The target is an AraC family ligand binding domain-containing protein from Vibrio.

Target sequence: MPDTVRDVNQHFWSSKIIPYLTIRTTHNSAQSYKAHSHSELSLGIIESGITQLSMPDREIVLKKGDIILIEPNMVHACNPVGGMSRSYHMLYIDNVWCCNVLSKLYGCEITKYSCDLNLFFATESDTNLSDLILLLVNGGVHDVAIDVESYLFNLVSRFCFPQ

Starting minibinder: MSQIRDALAELLEENEEFADEFDEVVEFFEEYLIDDPEVAERFLRFARDEAAEMEDDSPVRQGLSAGDSDRTLYLDFTPDGELVDVRVE

Predicted starting complex, target first:
């Protein structure tokens, strides 16, 4: 009885073409998470429903189309509100890749950085990101990988800062 | 080729119960040309570690897909990171 395997409708995607990126896609899940952290830069986009992002100093309610950037090693949890399901993508970007982007921009070796966590976007222009992610994970990686990399390069350039 | 198997063995804790399943996992990574052992290990680590971050103590099914493949690797993990089932579809 207690050993029943749960299916939380979650898939992970990776590709040798963009090996620094892992995408977790969750569909209609009410799964709750402990507070946790990881060394990768995280970019989340809410596809449906709502989720509560909890951090040491604040809680933020995210809804469809909201984009959140979570810096490496920040303790957080993204949980359902009122037990209700939500769907989202979480992009995990390898820390070494991000440091290399910053090293190119600053002209010196950058090995540590922080990001502005207060930035999230609920704009009509970000509908293209959801479409790019869906194409990327559904057999279109050769067609959209450059656009995805350009987006991530720009994101790191705009919102991440050497330490 | 054997470098992928070596890299994954530590994470999957190879034993007699999963010998055939472990071979399928290795073949999954080799077939989809994730031929960098570090990338393959990182991808598998994400699925295992994410299961450990859930508040539920029961095993959870994680689906993994790669590149342009239409196949999915399903791994069932306990919260402690123990592998309890493997299936490729």
């Amino acid at each position: 009885m207690p050993d029943t395997v749960r299916d939380v409708n979650q898939h992970f995607w990776s590709s040798k073409i963009i090996p620094y990126l892992t995408i977790r896609t969750t569909h209609n899940s009410a799964q709750s998470y402990k507070a946790h952290s990881h060394s990768e830069l995280s970019l989340g986009i809410i596809e449906s429903g709502i989720t509560q992002l909890s951090m040491p100093d604040r809680e933020i309610v995210l809804k469809k189309g909201d984009i959140i950037l979570i810096e490496p090693n920040m303790v957080h949890a993204c949980n359902p509100v009122g037990g209700m399901s939500r769907s989202y993508h979480m992009l995990y970007i390898d820390n070494v890749w991000c440091c290399n982007v910053l090293s190119k921009l600053y002209g010196c070796e950058i090995t540590k950085y922080s990001c502005d966590l207060n930035l999230f976007f609920a704009t009509e222009s970000d509908t293209n990101l959801s479409d790019l992610i869906l194409l990327l994970v559904n057999g279109g990686v050769h067609d959209v990988a450059i656009d995805v990399e350009s987006y991530l390069f720009n994101l790191v350039s705009r919102f991440c800062f050497p330490q | 080729m054997s470098q992928i198997r070596d890299a994954l063995a530590e994470l999957l804790e190879e034993n007699e119960e999963f010998a055939d399943e472990f071979d399928e996992v290795v073949e999954f990574f080799e077939e989809y040309l994730i031929d960098d052992p570090e990338v393959a290990e990182r991808f598998l680590r994400f699925a295992r570690d994410e299961a450990a971050e859930m508040e539920d103590d029961s095993p959870v099914r994680q689906g993994l897909s790669a590149g342009d493949s239409d196949r999915t690797l399903y791994l069932d993990f306990t919260p402690d990171g123990e592998l309890v089932d493997v299936r490729v579809e």

Every structure and outcome here is a computer prediction, and none has been tested by experiment.

## Round 1: Positions 43 and 63

We begin with two binder edits, Phe43 to Met and Gly63 to Ala. Phe43, in helix 3, rests against the target's Phe12, Trp13, Ser14 and Thr22. Gly63, in strand 1, makes backbone hydrogen bonds with target Gln10 and Phe12.

In the prediction, the pair appears neutral, so the starting sequence remains our working design. Met43 loses Thr22, and Ala63 trades the Gln10 bond for contact with target His11. Gains and losses may cancel.

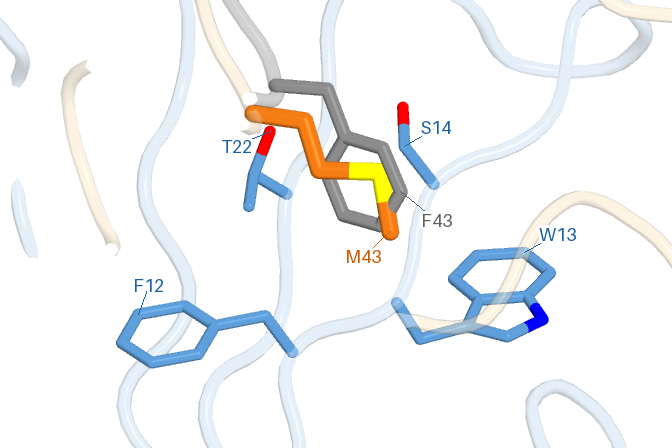
Phe43 to Met, with the old side chain gray, the new one orange, and target Phe12, Trp13, Ser14 and Thr22 blue. Only one of the repeated predictions is pictured each time, with dashes for its possible hydrogen bonds; only those that persist from model to model count as bonds in the text.

## Round 2: Positions 58 and 62

Next come Ser58 to Glu and Gln62 to Ile. Ser58, in a loop, touches target Arg6, while Gln62, in strand 1, hydrogen-bonds to target Gln10 and touches Phe12.

With these edits, the binder is predicted to bind about as tightly, and neither is kept. Both positions lose hydrogen bonds but keep their neighbors, which suggests that packing can suffice here.

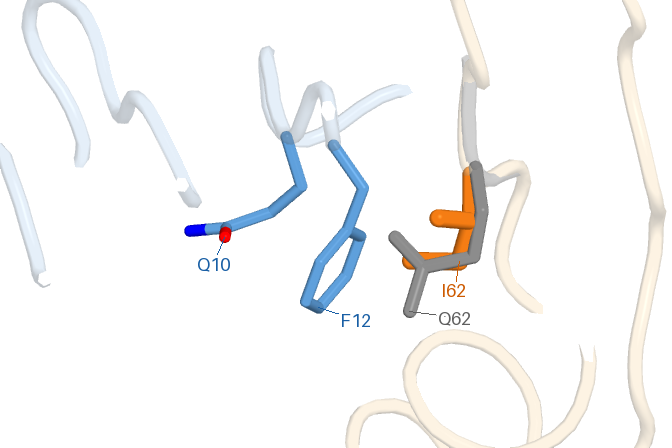
Gln62 to Ile, beside target Gln10 and Phe12.

## Round 3: Positions 46 and 62

Now Gln62 to Ile accompanies Phe46 to Leu. From helix 3, Phe46 meets the target's Phe12, Thr22, Glu40 and Tyr92.

This likely leaves predicted complex formation unaffected, so both are set aside. The smaller leucine keeps all those partners except Glu40, so an aromatic ring seems dispensable.

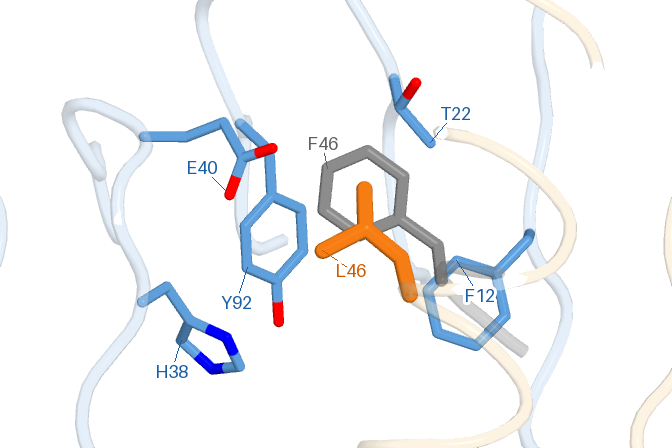
Phe46 to Leu, among target Phe12, Thr22, Glu40 and Tyr92.

## Round 4: Positions 32 and 46

Take Phe46 to Leu again, this time with Tyr32 to Thr. Tyr32, in helix 2, has no lasting contact with the target.

Applied to the working design, the pair favors predicted binding, and both edits carry forward. Leu46 sits against target Thr22 and Tyr92, Thr32 grazes target Lys16, and binder Arg42 now reaches target Glu40 and Asp94. Perhaps leucine leaves the arginine room to approach those acids, but we cannot credit either edit alone.

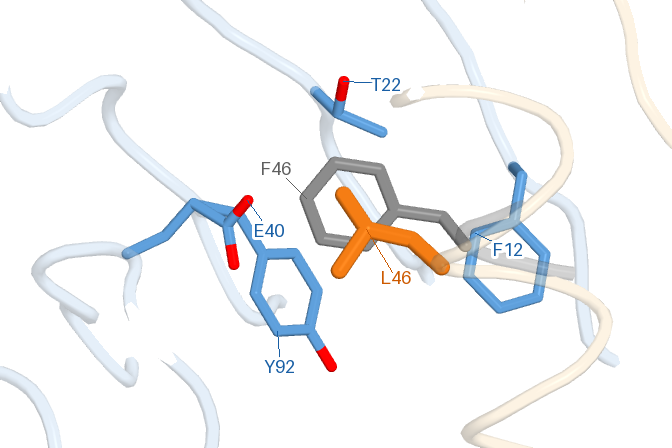
Phe46 to Leu, with target Phe12, Thr22, Glu40 and Tyr92.

## Round 5: Positions 52 and 65

Here we have Ala52 to Asp and Ser65 to Tyr. In helix 3, Ala52's backbone bonds to target Lys34. In strand 1, Ser65 bonds to target His11 and the backbone of Phe12 and Ser14.

As modelled, the edits appear neutral and are dropped. Tyrosine adds contacts with target Trp13 and Val137. The backbone bonds to Lys34, Phe12 and Ser14 persist, and may matter more than the extra surface.

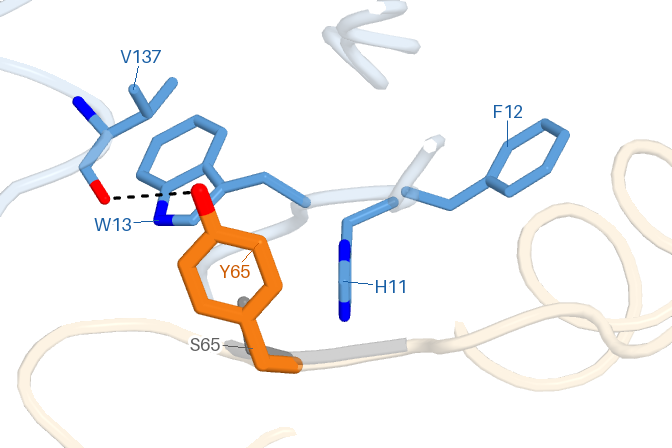
Ser65 to Tyr, near target His11, Phe12, Trp13 and Val137.

## Round 6: Positions 58 and 61

Consider Ser58 to Thr and Arg61 to Lys. Both old residues meet target Arg6, and Arg61, in strand 1, also touches Val5.

Computed binding is about as tight, and the working design stands. Thr58 hydrogen-bonds to Arg6, and Lys61 forms a salt bridge with target Asp7. Such polar pairs compete with water, which may limit their value.

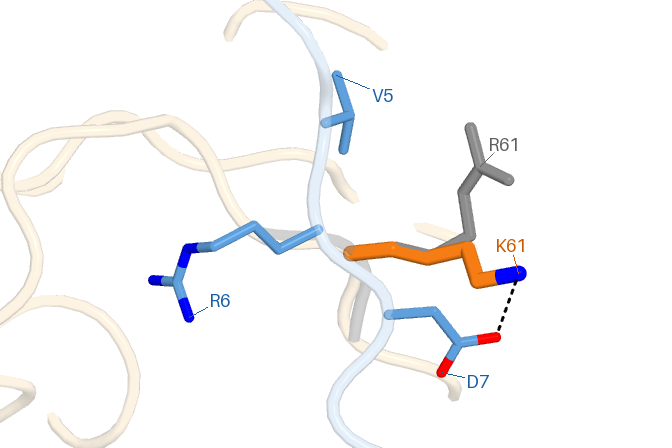
Arg61 to Lys, alongside target Val5, Arg6 and Asp7.

## Round 7: Positions 53 and 65

The edits are Glu53 to Phe and Ser65 to Thr. Glu53, ending helix 3, bonds to the backbone of target Lys34 and touches His36. Ser65, remember, engages target His11.

Predicted complex formation is likely unchanged, and we keep neither. Phe53 adds target His38, while Thr65 loses His11. The backbone pairing survives at both positions, which may explain the tolerance.

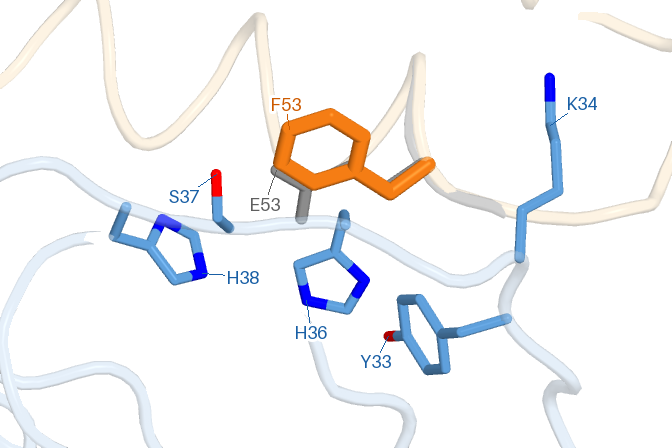
Glu53 to Phe, near target Lys34, His36 and His38.

## Round 8: Positions 43 and 53

Now take Phe43 to Leu, against target Phe12 through Ser14 and Thr22, with Glu53 to Tyr, beside target Lys34 and His36.

On the working design, these are neutral for predicted binding and are not retained. Tyr53 preserves the glutamate's contacts. Leu43 loses Thr22, as methionine did, so that contact seems optional.

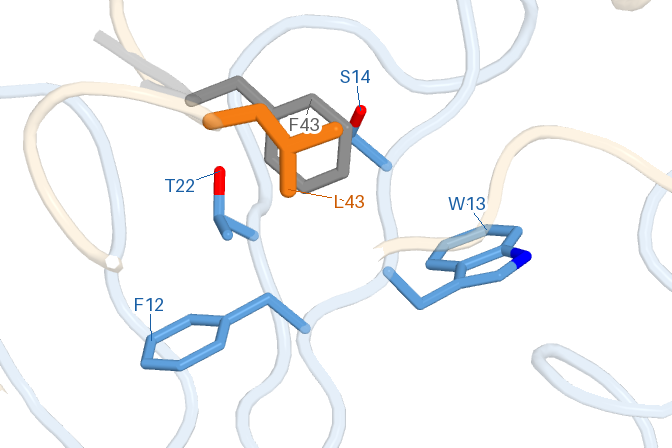
Phe43 to Leu, against target Phe12, Trp13, Ser14 and Thr22.

## Round 9: Positions 54 and 56

In the loop after helix 3, we have Met54 to Gly and Asp56 to Glu. Met54 lies against target Gln31 and Tyr33, and Asp56 against Arg6.

The computed effect appears neutral, so the loop stays as it was. Glycine only brushes the target, but the longer Glu56 forms a salt bridge with Arg6 and a hydrogen bond with Gln31, possibly compensating.

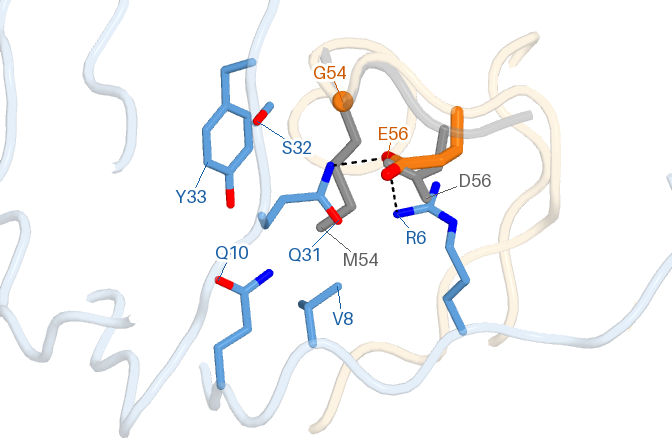
Met54 to Gly and Asp56 to Glu, near target Arg6, Gln31 and Tyr33.

## Round 10: Positions 35, 46 and 52

This round combines Asp35 to Ile, Leu46 to Ile and Ala52 to Phe. On the target, loop residue Asp35 grazes Lys16, Leu46 touches Thr22 and Tyr92, and Ala52 bonds to Lys34.

The binder is predicted to bind far less tightly, and the edits are discarded. Ile46 loses Thr22 and meets target Phe12 and His38. Phe52 leaves Lys34 for target Val8, Gln10, Gln31 and Tyr33, while binder Phe43 loses Trp13 and Ser14. The new bulk or branching may reseat helix 3.

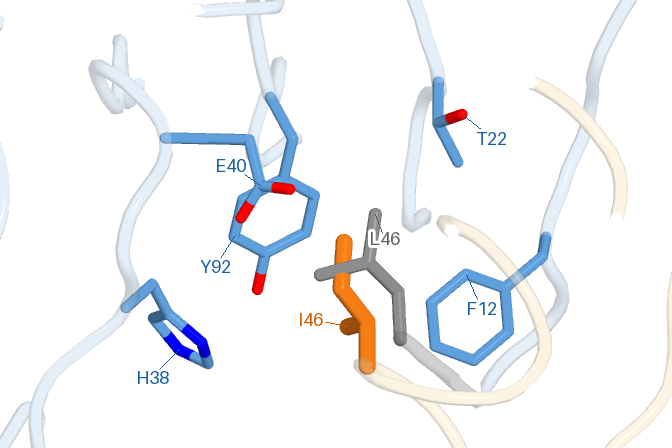
Leu46 to Ile, among target Phe12, Thr22, His38 and Tyr92.

## Round 11: Positions 53 and 64

Next are Glu53 to Arg, beside target Lys34 and His36, and Leu64 to Ala. Leu64, in strand 1, only skims target His11 and Phe12.

The pair likely disfavors complex formation in the model and is dropped. Ala64 touches Phe12, and Arg53 brings positive charge close to target Arg24. Repulsion is plausible, although shortening Leu64 could also contribute.

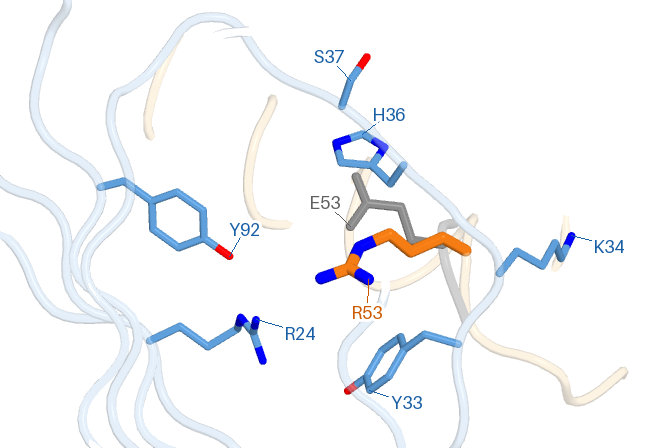
Glu53 to Arg, with target Arg24, Tyr33, Lys34 and His36.

## Round 12: Positions 46 and 60

Now Leu46 to Met, at target Thr22 and Tyr92, joins Val60 to Phe. Val60, in strand 1, touches target Arg6 and Val8.

Applied to the working design, they disfavor predicted binding, so neither stays. Phe60 loses Arg6, and Met46 reaches target Glu40 while binder Arg42 loses Glu40 and Asp94. Either new shape may fit less well.

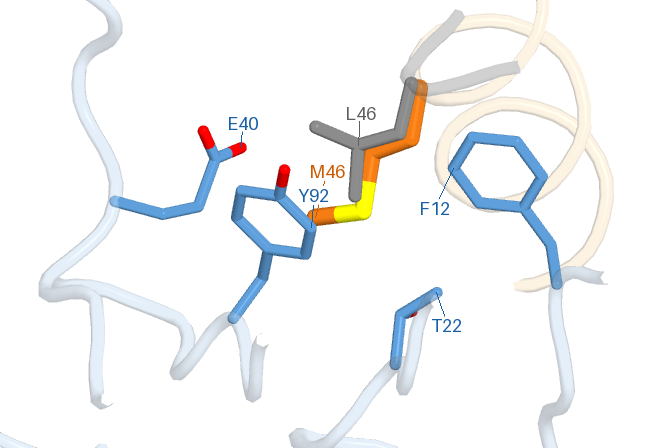
Leu46 to Met, among target Phe12, Thr22, Glu40 and Tyr92.

## Round 13: Positions 53 and 58

What about Glu53 to Lys, beside target Lys34 and His36, with Ser58 to Thr, beside target Arg6?

By the prediction, they appear neutral, and we move on without them. Thr58 hydrogen-bonds to Arg6. Lys53 keeps the old contacts without approaching target Arg24, suggesting that a positive charge here is tolerable depending on where it lands.

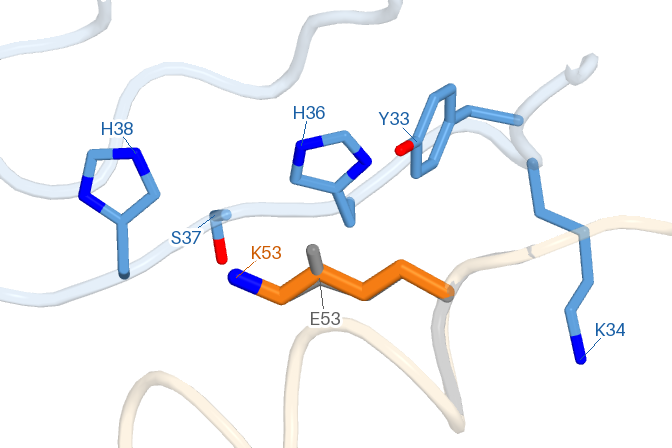
Glu53 to Lys, near target Tyr33, Lys34 and His36.

## Round 14: Positions 46, 60 and 64

Here come Leu46 to Tyr, Val60 to Thr and Leu64 to Lys. On the target, Leu46 meets Thr22 and Tyr92, Val60 meets Arg6 and Val8, and Leu64 skims His11 and Phe12.

The modelled binder appears to bind less tightly, so none is kept. Tyr46 hydrogen-bonds to target Glu40 and Lys64 to target Ser14, but binder Phe43 loses Trp13. The new bonds may not repay the cost of making hydrophobic positions polar.

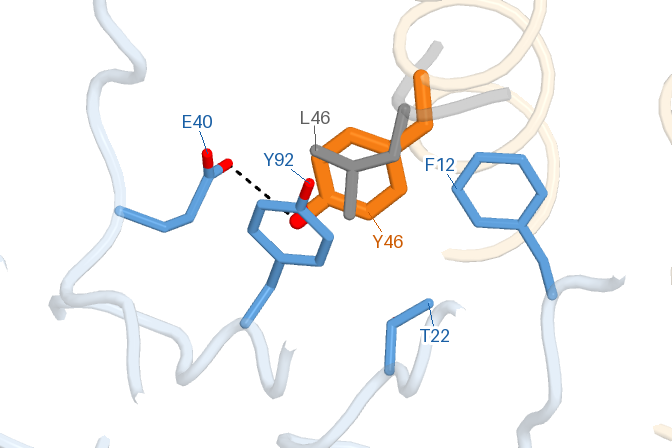
Leu46 to Tyr, beside target Phe12, Thr22, Glu40 and Tyr92.

## Round 15: Positions 11, 43 and 68

We turn to Leu11 to Phe, Phe43 to Met and Asp68 to Glu. Leu11, in helix 1, makes no sustained target contact. Phe43 covers target Phe12 through Ser14 and Thr22, and loop residue Asp68 touches target Gly139.

Together they likely favor complex formation in the model, and all carry forward. Glu68 extends to target Val141, while Phe11 stays off the interface. Met43 releases Thr22, which now hydrogen-bonds with binder Arg42, and binder Leu46 gains target Phe12. This repacking may help, though no edit is isolated. Notice that Arg42 loses Asp94 here too, so that loss alone cannot explain earlier setbacks.

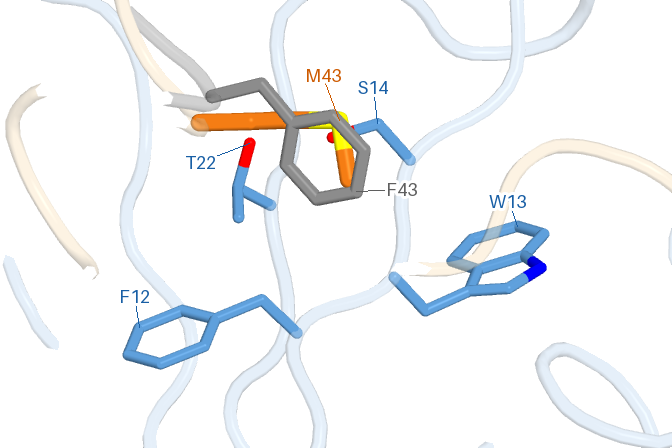
Phe43 to Met, against target Phe12, Trp13, Ser14 and Thr22.

## Round 16: Positions 40 and 63

The edits are Ala40 to Phe and Gly63 to Ala. Ala40, in helix 3, has no regular target partner, while Gly63 pairs with the backbone of target Gln10 and Phe12.

On the working design, they disfavor predicted binding and are dropped. Ala63 again trades Gln10 for His11, and binder Gln62 loses Phe12. That trade was tolerated in round 1, and Phe40 gains no partner, so the contacts leave the cause unclear.

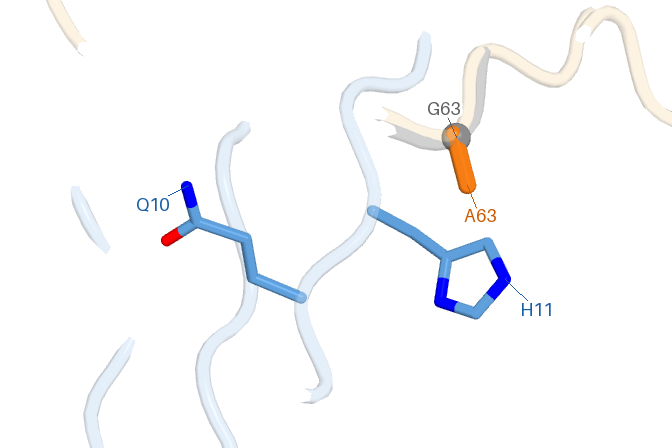
Gly63 to Ala, beside target Gln10 and His11.

## What the target wants

The best design comes from round 15 and is predicted to be far better than the start. It carries Leu11 to Phe, Tyr32 to Thr, Phe43 to Met, Phe46 to Leu and Asp68 to Glu.

Final sequence: MSQIRDALAEFLEENEEFADEFDEVVEFFEETLIDDPEVAERMLRLARDEAAEMEDDSPVRQGLSAGESDRTLYLDFTPDGELVDVRVE

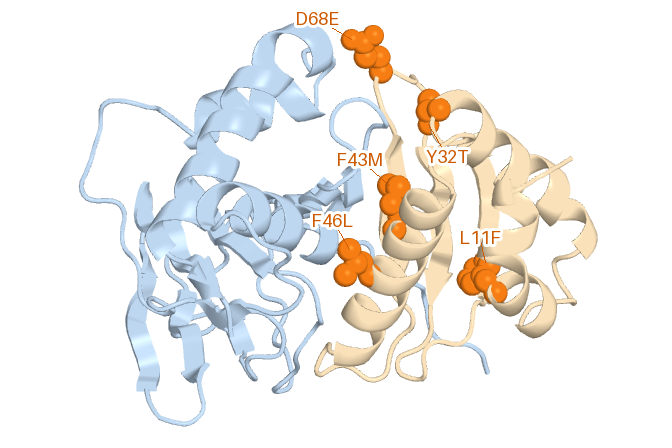
The final complex, with the target pale blue, the binder pale orange and the changed side chains as orange spheres.

The predictions favor a binder that pairs backbone with backbone: positions 59 to 67 run along target Arg6 to Ser14, and positions 53 and 55 meet target Lys34 and Ser32. Side chains can vary at 58, 62 and 65, while the best design retains Val60, Gly63 and Leu64.

They also favor medium-sized hydrophobic side chains around target Phe12, here Met43 and Leu46. Charged residues surround them: binder Arg42 hydrogen-bonds to target Pro19 and Thr22, and binder Arg45, Glu50 and Asp56 pair with target Glu40, Arg24 and Arg6, respectively.

Finally, the predictions caution against Ile, Met or Tyr at 46, Phe at 40, 52 or 60, Thr at 60, Ala or Lys at 64, and an arginine at 53 that approaches target Arg24. Each came with other edits, so treat them as suspects rather than proven causes.